Designing an antibody Fv against a beta-hydroxyacyl-ACP dehydratase

Our target is a beta-hydroxyacyl-ACP dehydratase from unclassified Nitrospirota, possibly just one domain of the protein. The site combines strands bearing valines and charged side chains, part of a helix, and glycine-containing loops. Every structure and outcome here comes from a model's prediction rather than from an experiment.

The target sequence: MAGPAREGAALRARFQFPPEFIGFQGHFPQKKILPGVCQIQLVLSMLEKETLKQIALKEVVLAKYFSPVFPDEEIVCVIGDIGNGAGEHVLKAAISKGAAKVAELKLKVVLAGGKKA

The starting antibody: VH: EVQLQESGPSLVKPSQTLSLTCSVTGDSVTSFTWSWIRKFPGNKLEYMGYIFSSGSTYYHPSLKSRISITRDTSKNQYYLQLNSVTTEDTATYYCASGGGKVWGAGTTVTVSS VL: DIVLTQSPATLSVTPGDSVSLSCRASQSIDDNLHWYQQKSHESPRLLIKYADVLMSGIPSRFSGSGSGTDFTLSINSVETEDFGMYFCQQSYDDPRTFGGGTKLEIK

Backbone model:
């Protein structure tokens, strides 16, 4: 997995999950599909890496899932207009697989004021 | 709470360099994105540029040849430098957090001979 | 550059009236549209992010709607502290741009 990269004010990263990824356990026994909660988690992980802050999810304002993500498929996550500072922030993230939409997320997050350990 | 405060001259002569400081409290200047925005007479707002957590910068294309945004982590400040100013650079200058949640009070800079 | 056109330029109302402010983008920006309030002698205050997400601490009489090119900020029952300038701002593409503003003033 390559680390996040800046594209103007947006943050972009690529992800790929092997069949052994623990997030596929039980989801689903006959066809592994990346759970929506894991997609939210990778957005938070991108933010933690970029900001060097602990990020807590306060609210999922919107989560739309358009396409399933199977093992070994490469997806791209883009987080637009990253807010800053301690406290509550609203962000928007889009996940795609090639030209196809995978997910659209609007999240309220809380960024800790301190440095990441 | 995060607070931002601009400081610098209120009067600059044409062709000189405008230098402003934004003092950040309640957060590290190295975390996230910090921006400079100006408001012209007549209420036109312009994003001048921003500095990312990595230290990389983005500048408005019309300013790219004469703008510099830098930071000093030991003082927890970031800076605007605008070279070769003209009367068209007269504006109120704000520092702000990248997402626009926190703004400084603004400092009015007049460019006049 | 993406141009944001705000209308009307001035809106004169009596406290208690409900109003809608328009922002139109020169191209689709999805929901990457944000609303700010700026009162006299104050810095801008972020009201709404991503067209319809109300920021913490902003009164519930404020709401936003729209997607694509047409966006609306609504104020249900205007209060005296609401008078001032309102700006929309897009974050779809760089350079980030602001609309020209709508002045909300007392009739």
């Amino acid at each position: 997995m390559a680390g996040p990269a800046r594209e103007g004010a947006a943050l972009r990263a690529r992800f790929q999950f092997p069949p052994e990824f623990i997030g596929f356990q039980g989801h689903f026994p006959q066809k592994k599909i990346l759970p929506g909660v894991c997609q939210i988690q990778l957005v938070l992980s991108m933010l933690e890496k970029e900001t060097l802050k602990q990020i807590a999810l306060k609210e999922v304002v919107l989560a739309k899932y358009f396409s399933p993500v199977f093992p070994d498929e490469e997806i791209v996550c883009v987080i637009g207009d990253i807010g800053n500072g301690a406290g509550e922030h609203v962000l928007k993230a889009a996940i795609s697989k090639g030209a196809a939409k995978v997910a659209e997320l609007k999240l309220k997050v809380v960024l800790a004021g301190g440095k990441k350990a | 709470e995060v607070q931002l405060q601009e400081s610098g001259p209120s009067l600059v002569k044409p062709s000189q360099t405008l230098s402003l400081t934004c003092s950040v409290t309640g957060d590290s200047v190295t975390s996230f994105t910090w921006s400079w925005i100006r408001k012209f007479p007549g209420n036109k707002l312009e994003y001048m540029g921003y500095i990312f957590s990595s230290g990389s910068t983005y500048y408005h294309p019309s300013l790219k040849s004469r703008i510099s945004i830098t930071r000093d982590t030991s003082k927890n400040q970031y800076y605007l430098q605008l070279n070769s100013v003209t009367t068209e650079d007269t504006a109120t200058y704000y520092c702000a957090s990248g997402g626009g949640k926190v703004w400084g009070a603004g400092t009015t800079v007049t460019v006049s001979s | 550059d993406i141009v944001l056109t705000q209308s009307p330029a001035t809106l004169s109302v009596t406290p208690g009236d409900s109003v809608s402010l328009s922002c139109r983008a020169s191209q689709s920006i999805d929901d990457n549209l944000h609303w700010y309030q700026q009162k006299s002698h104050e810095s801008p205050r972020l009201l709404i992010k991503y067209a319809d997400v109300l920021m913490s601490g902003i009164p519930s009489r404020f709401s936003g709607s729209g997607s694509g090119t047409d966006f609306t900020l609504s104020i249900n029952s205007v209060e005296t502290e609401d008078f001032g300038m309102y700006f929309c701002q897009q974050s779809y593409d760089d350079p980030r741009t602001f609309g020209g503003g709508t002045k909300l003033e007392i009739k």

HC and LC mark the antibody's heavy and light chains, and residues without either label belong to the target. Numbering runs sequentially along each chain. Each trial mutates the template, meaning the best design so far.

Trial 1 is HC T33->S + HC S97->R + HC G99->Y. In the template, the threonine hydrogen-bonds to R6 and N84, the serine also bonds to N84, and the glycine grazes D81, I82 and G83. The variant is a much poorer predicted binder. It has no reliable placement on the target, perhaps because two large side chains crowd the loop around G83.

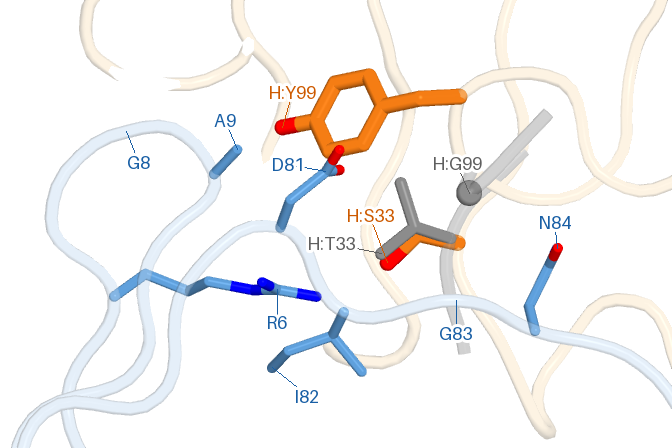
HC G99->Y and HC T33->S, overlaid on the template's pose near R6, D81 and N84, with old side chains gray, new ones orange and target residues blue. The close-ups each come from a single predicted structure, whose polar contacts are dashed; the text follows the consensus of the predictions, so the two can differ.

Trial 2 combines HC D27->G + HC S97->G + LC D94->N. HC D27 forms a salt bridge with K53 and bonds to the backbone of G85 and A86, HC S97 meets N84, and LC D94 skims G8 and A9. These mutations are predicted to impair binding severely. No dependable complex emerges, and lost polar contacts or added glycine flexibility could be responsible.

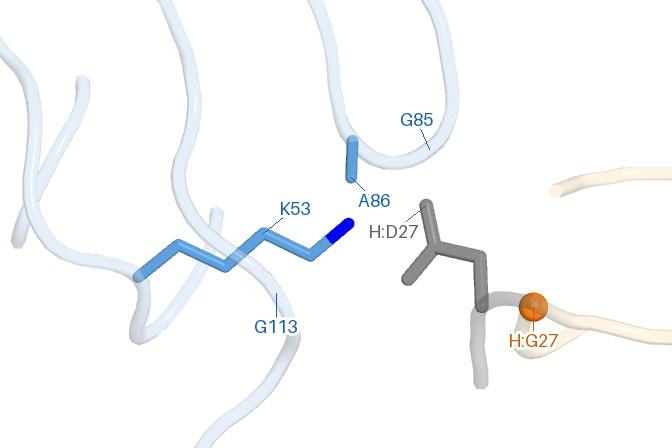
HC D27->G beside K53, G85 and A86.

In trial 3 we have HC D27->Y + HC F52->V + HC S53->L, replacing the partner of K53, a ring lying against R6, G8 and A9, and a hydroxyl bonded to E50. The result is a poorer predicted binder. Its position is uncertain, though valine would plausibly cover less surface, and leucine's side chain cannot hydrogen-bond.

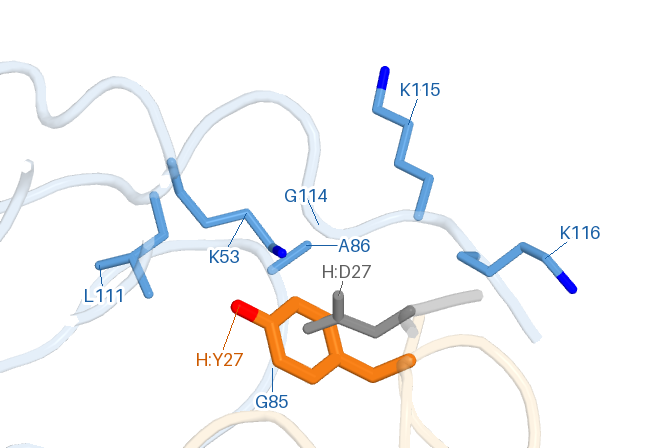
HC D27->Y with K53, G85, A86 and L111.

Trial 4 makes LC D52->E + LC R96->W. Both original residues form salt bridges, the aspartate with K106 and the arginine with D81. The pair is predicted to improve binding, and both mutations enter the template. Glutamate keeps the K106 bridge, while tryptophan rests against A9. Elsewhere, the backbones of HC S31 and LC L54 gain hydrogen bonds to N84 and K108 respectively, and HC T33 loses its bond to R6. Nonpolar contact may be worth more here than the D81 bridge, but either mutation could supply the gain.

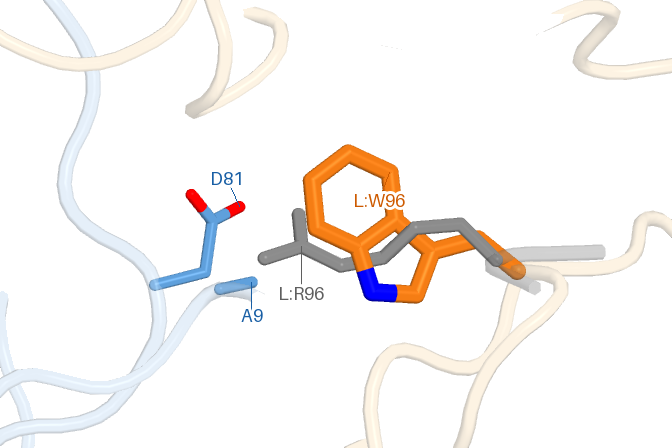
LC R96->W next to A9 and D81.

Trial 5 tries HC D27->E + LC K49->R + LC S56->I. The aspartate pairs with K53, the lysine lies against V90, and the serine now only brushes E88. The combination is predicted to diminish binding sharply. Without a trustworthy structure we cannot say why, although two of the mutations conserve charge, so shape may matter.

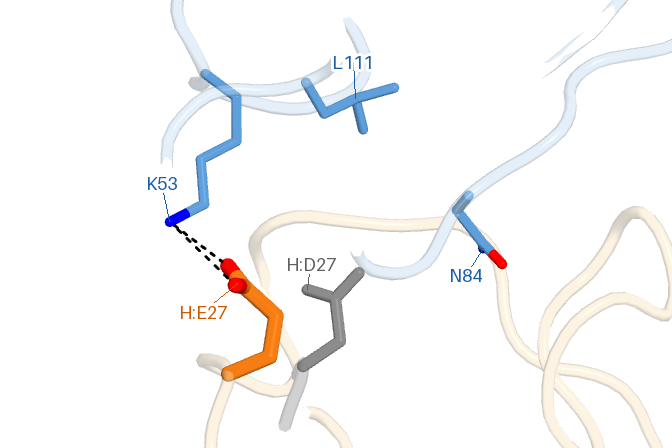
HC D27->E near K53, N84 and L111.

Trial 6 brings HC S28->I + HC S97->E + LC V53->F. HC S28 has no consistent contact, HC S97 lightly touches N84, and LC V53 sits against V61 and V90. We get a far poorer predicted binder, with no settled orientation. Phenylalanine may be too large for that valine patch, or glutamate may fit badly near N84.

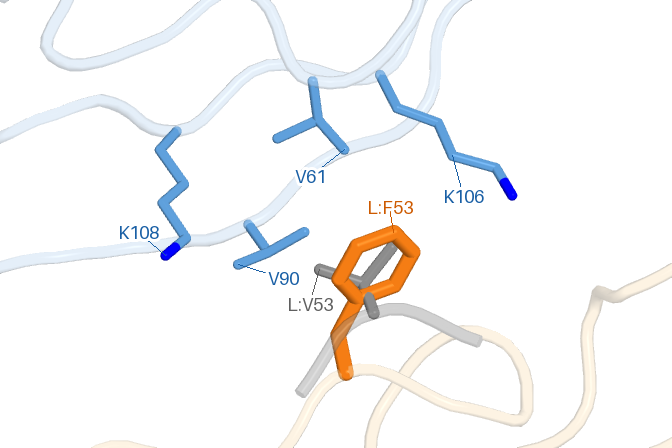
LC V53->F with V61, V90, K106 and K108.

Trial 7 is HC S53->G + HC G98->N + HC K101->S. The serine bonds to E50, the glycine skirts D81 through G83, and the lysine bonds to the backbone of E88. This set is predicted to impair binding. The new contacts are unclear, but shortening the serine and lysine probably sacrifices their hydrogen bonds.

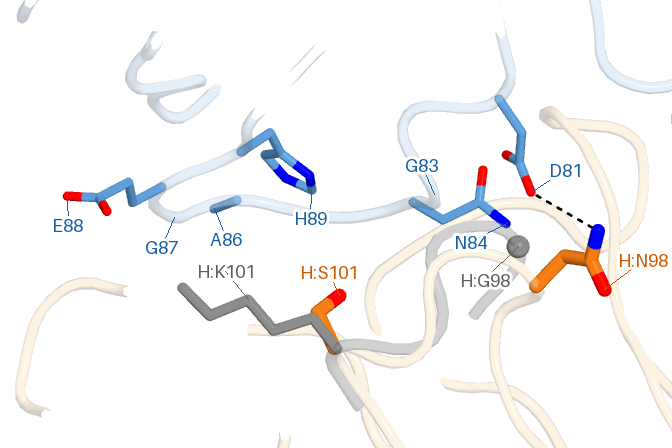
HC K101->S and HC G98->N near D81, G83, N84 and E88.

Trial 8 changes LC D31->P + LC N32->E + LC D94->S. LC D31 bridges to K92 and K106 while sitting near the like-charged E104, LC N32 hydrogen-bonds to K92, and LC D94 grazes G8. This is a much poorer predicted binder that cannot be placed reliably. Proline removes a charge facing the lysines and may also distort the antibody loop.

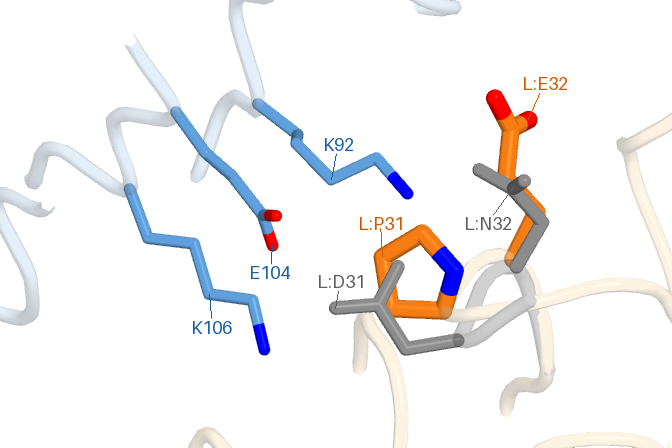
LC D31->P and LC N32->E, overlaid on the template's pose beside K92, E104 and K106.

Trial 9 makes a single mutation, LC N32->D, at the asparagine bonded to K92. The variant is a better predicted binder and becomes the template. The hydrogen bond turns into a salt bridge, so the likely benefit is complementary charge with almost no change in shape. Glutamate offers the same charge in trial 8, where its extra length or the accompanying mutations may outweigh it.

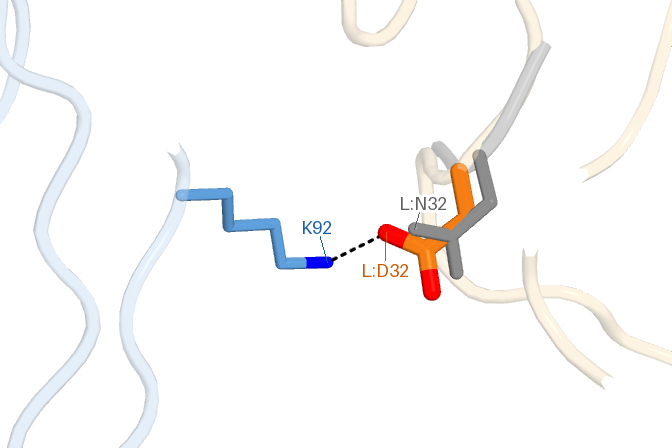
LC N32->D beside K92.

Trial 10 tests LC Y50->R alone. This tyrosine lies across V90, L91, K92 and K106, and its backbone bonds to K106. The mutation is predicted to diminish binding greatly, and no convincing arrangement remains. Arginine probably gives up the ring's broad packing while bringing positive charge close to two target lysines.

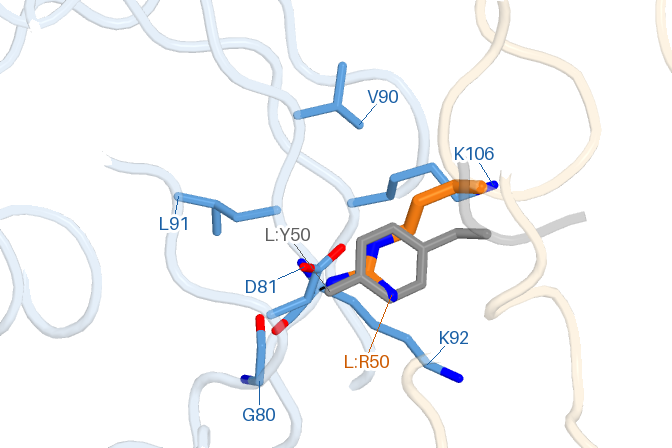
LC Y50->R among V90, L91, K92 and K106.

Trial 11 combines HC S31->V + HC F52->Y + HC G100->F. Neither the serine nor the glycine has a steady contact in this template, and the phenylalanine covers G8 and A9. Together they are predicted to boost binding strongly, and all three are carried forward.

The valine packs against T51 and N84, the tyrosine stays on G8 and A9, and the new phenylalanine just reaches D81. HC D27 gains packing and a hydrogen bond with N84, and HC F32 picks up E50, while HC W34 loses N84. A closer fit between the target's helix and its N84 loop is a reasonable explanation, but we cannot credit any one mutation.

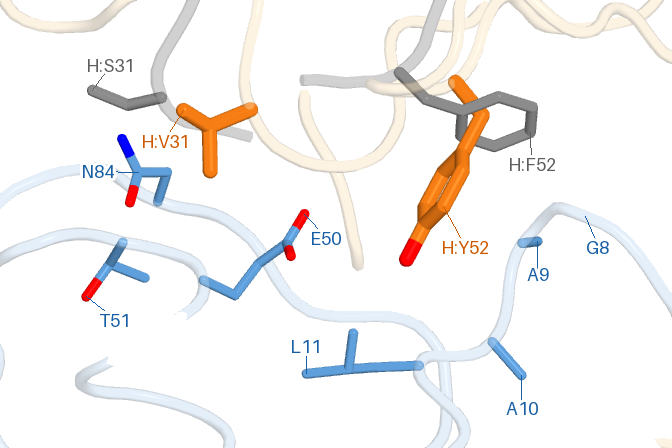
HC F52->Y and HC S31->V with G8, A9, T51 and N84.

Trial 12 is HC G98->F, at a glycine whose backbone now hydrogen-bonds to that of G83. It gives a far poorer predicted binder. The ring contacts A9, D81 and I82, and other contacts appear elsewhere, but the G83 bond disappears and both HC D27 and HC V31 let go of N84. Glycine seems to allow a close approach that the added packing cannot replace.

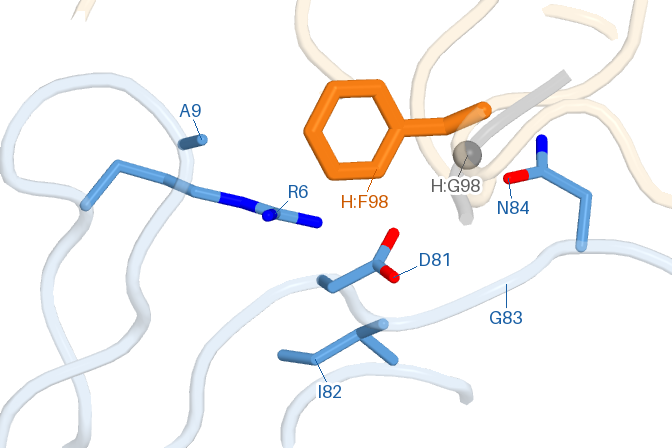
HC G98->F near A9, D81, I82 and G83.

For trial 13 we take HC Y50->G + HC F100->Y + LC L54->I. The tyrosine covers G8 and A9 and bonds to the A9 backbone, the phenylalanine brushes D81, and the leucine's backbone bonds to K108. The trio is predicted to impair binding heavily. Neither new HC residue holds a steady contact, and the isoleucine only skims K108. Contacts with N84 also shift from HC D27 and HC V31 to HC T33 and HC W34. Removing the ring over G8 and A9 is a likely cause, though it is not isolated.

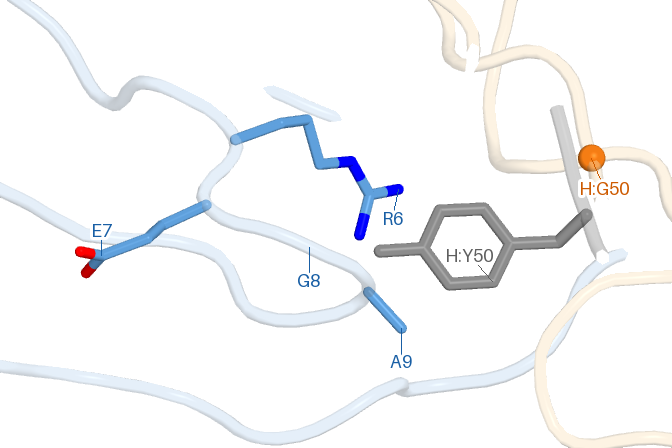
HC Y50->G beside R6, E7, G8 and A9.

Trial 14 makes HC V31->Q + LC D31->Y + LC S56->R. The valine touches T51 and N84, the aspartate pairs with K92 and K106, and the serine grazes E88. The outcome is a much poorer predicted binder. Glutamine offers only a backbone bond to N84, tyrosine lies on L62, K92, E104 and K106, and arginine scarcely meets E88. LC D30 gains a bridge to K92, while HC V2 loses G85 and LC M55 loses V90. The new contacts apparently cannot repay the lost salt bridges and packing.

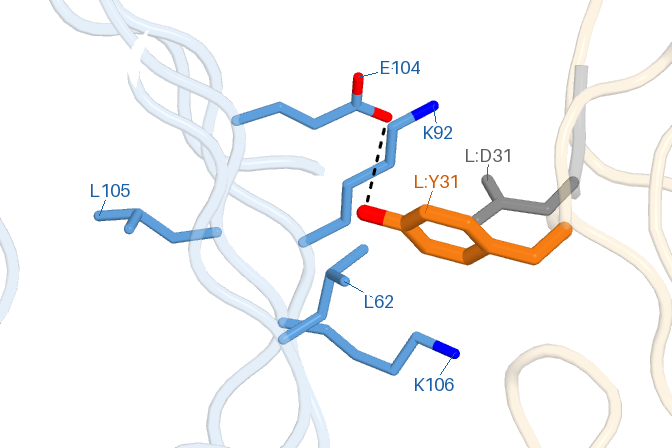
LC D31->Y with L62, K92, E104 and K106.

Trial 15 is HC Y50->R + LC D31->L + LC Y50->D, replacing the ring on G8 and A9, the acid facing K92 and K106, and the ring across V90 through K92. These mutations are predicted to diminish binding drastically. No clear binding geometry survives, plausibly because two aromatic surfaces and a paired charge go at once.

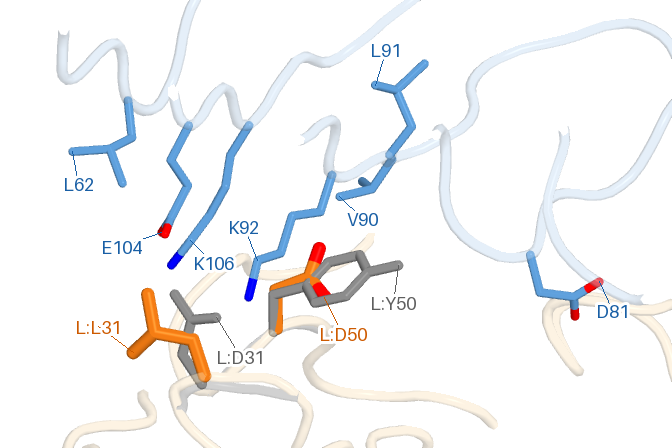
LC Y50->D and LC D31->L, overlaid on the template's pose near V90, K92 and K106.

The best design overall is the one from trial 11, carrying HC S31->V + HC F52->Y + HC G100->F + LC N32->D + LC D52->E + LC R96->W. It is a far better predicted binder than the starting antibody, and its interface is modelled with confidence.

Its sequence: VH: EVQLQESGPSLVKPSQTLSLTCSVTGDSVTVFTWSWIRKFPGNKLEYMGYIYSSGSTYYHPSLKSRISITRDTSKNQYYLQLNSVTTEDTATYYCASGGFKVWGAGTTVTVSS VL: DIVLTQSPATLSVTPGDSVSLSCRASQSIDDDLHWYQQKSHESPRLLIKYAEVLMSGIPSRFSGSGSGTDFTLSINSVETEDFGMYFCQQSYDDPWTFGGGTKLEIK

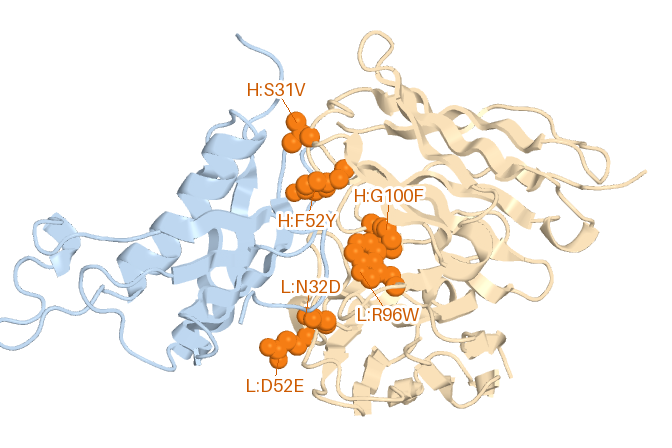
The whole final complex, with the target pale blue, the binder pale orange and side chains that differ from the start as orange spheres.

So what does this target want? Along its strands, the predictions favor acids facing K92 and K106, supplied by LC D31, LC D32 and LC E52, with the cleanest evidence for LC D32. Beside them they favor an aromatic ring at LC Y50 and, less certainly, a compact nonpolar side chain at LC V53. Around G8 and A9, the preferred design uses the rings of HC Y50, HC Y52 and LC W96.

At the helix and the N84 loop, the predictions favor nonpolar packing from HC V31 and HC F32, hydrogen bonds from HC D27, HC S53 and HC K101, and a glycine at HC G98 that lets the backbones meet. They argue most directly against bulk at HC G98 and arginine in place of LC Y50. Replacing HC D27, HC Y50, HC S97 or LC D31 also looks risky, although that evidence comes only from combined mutations.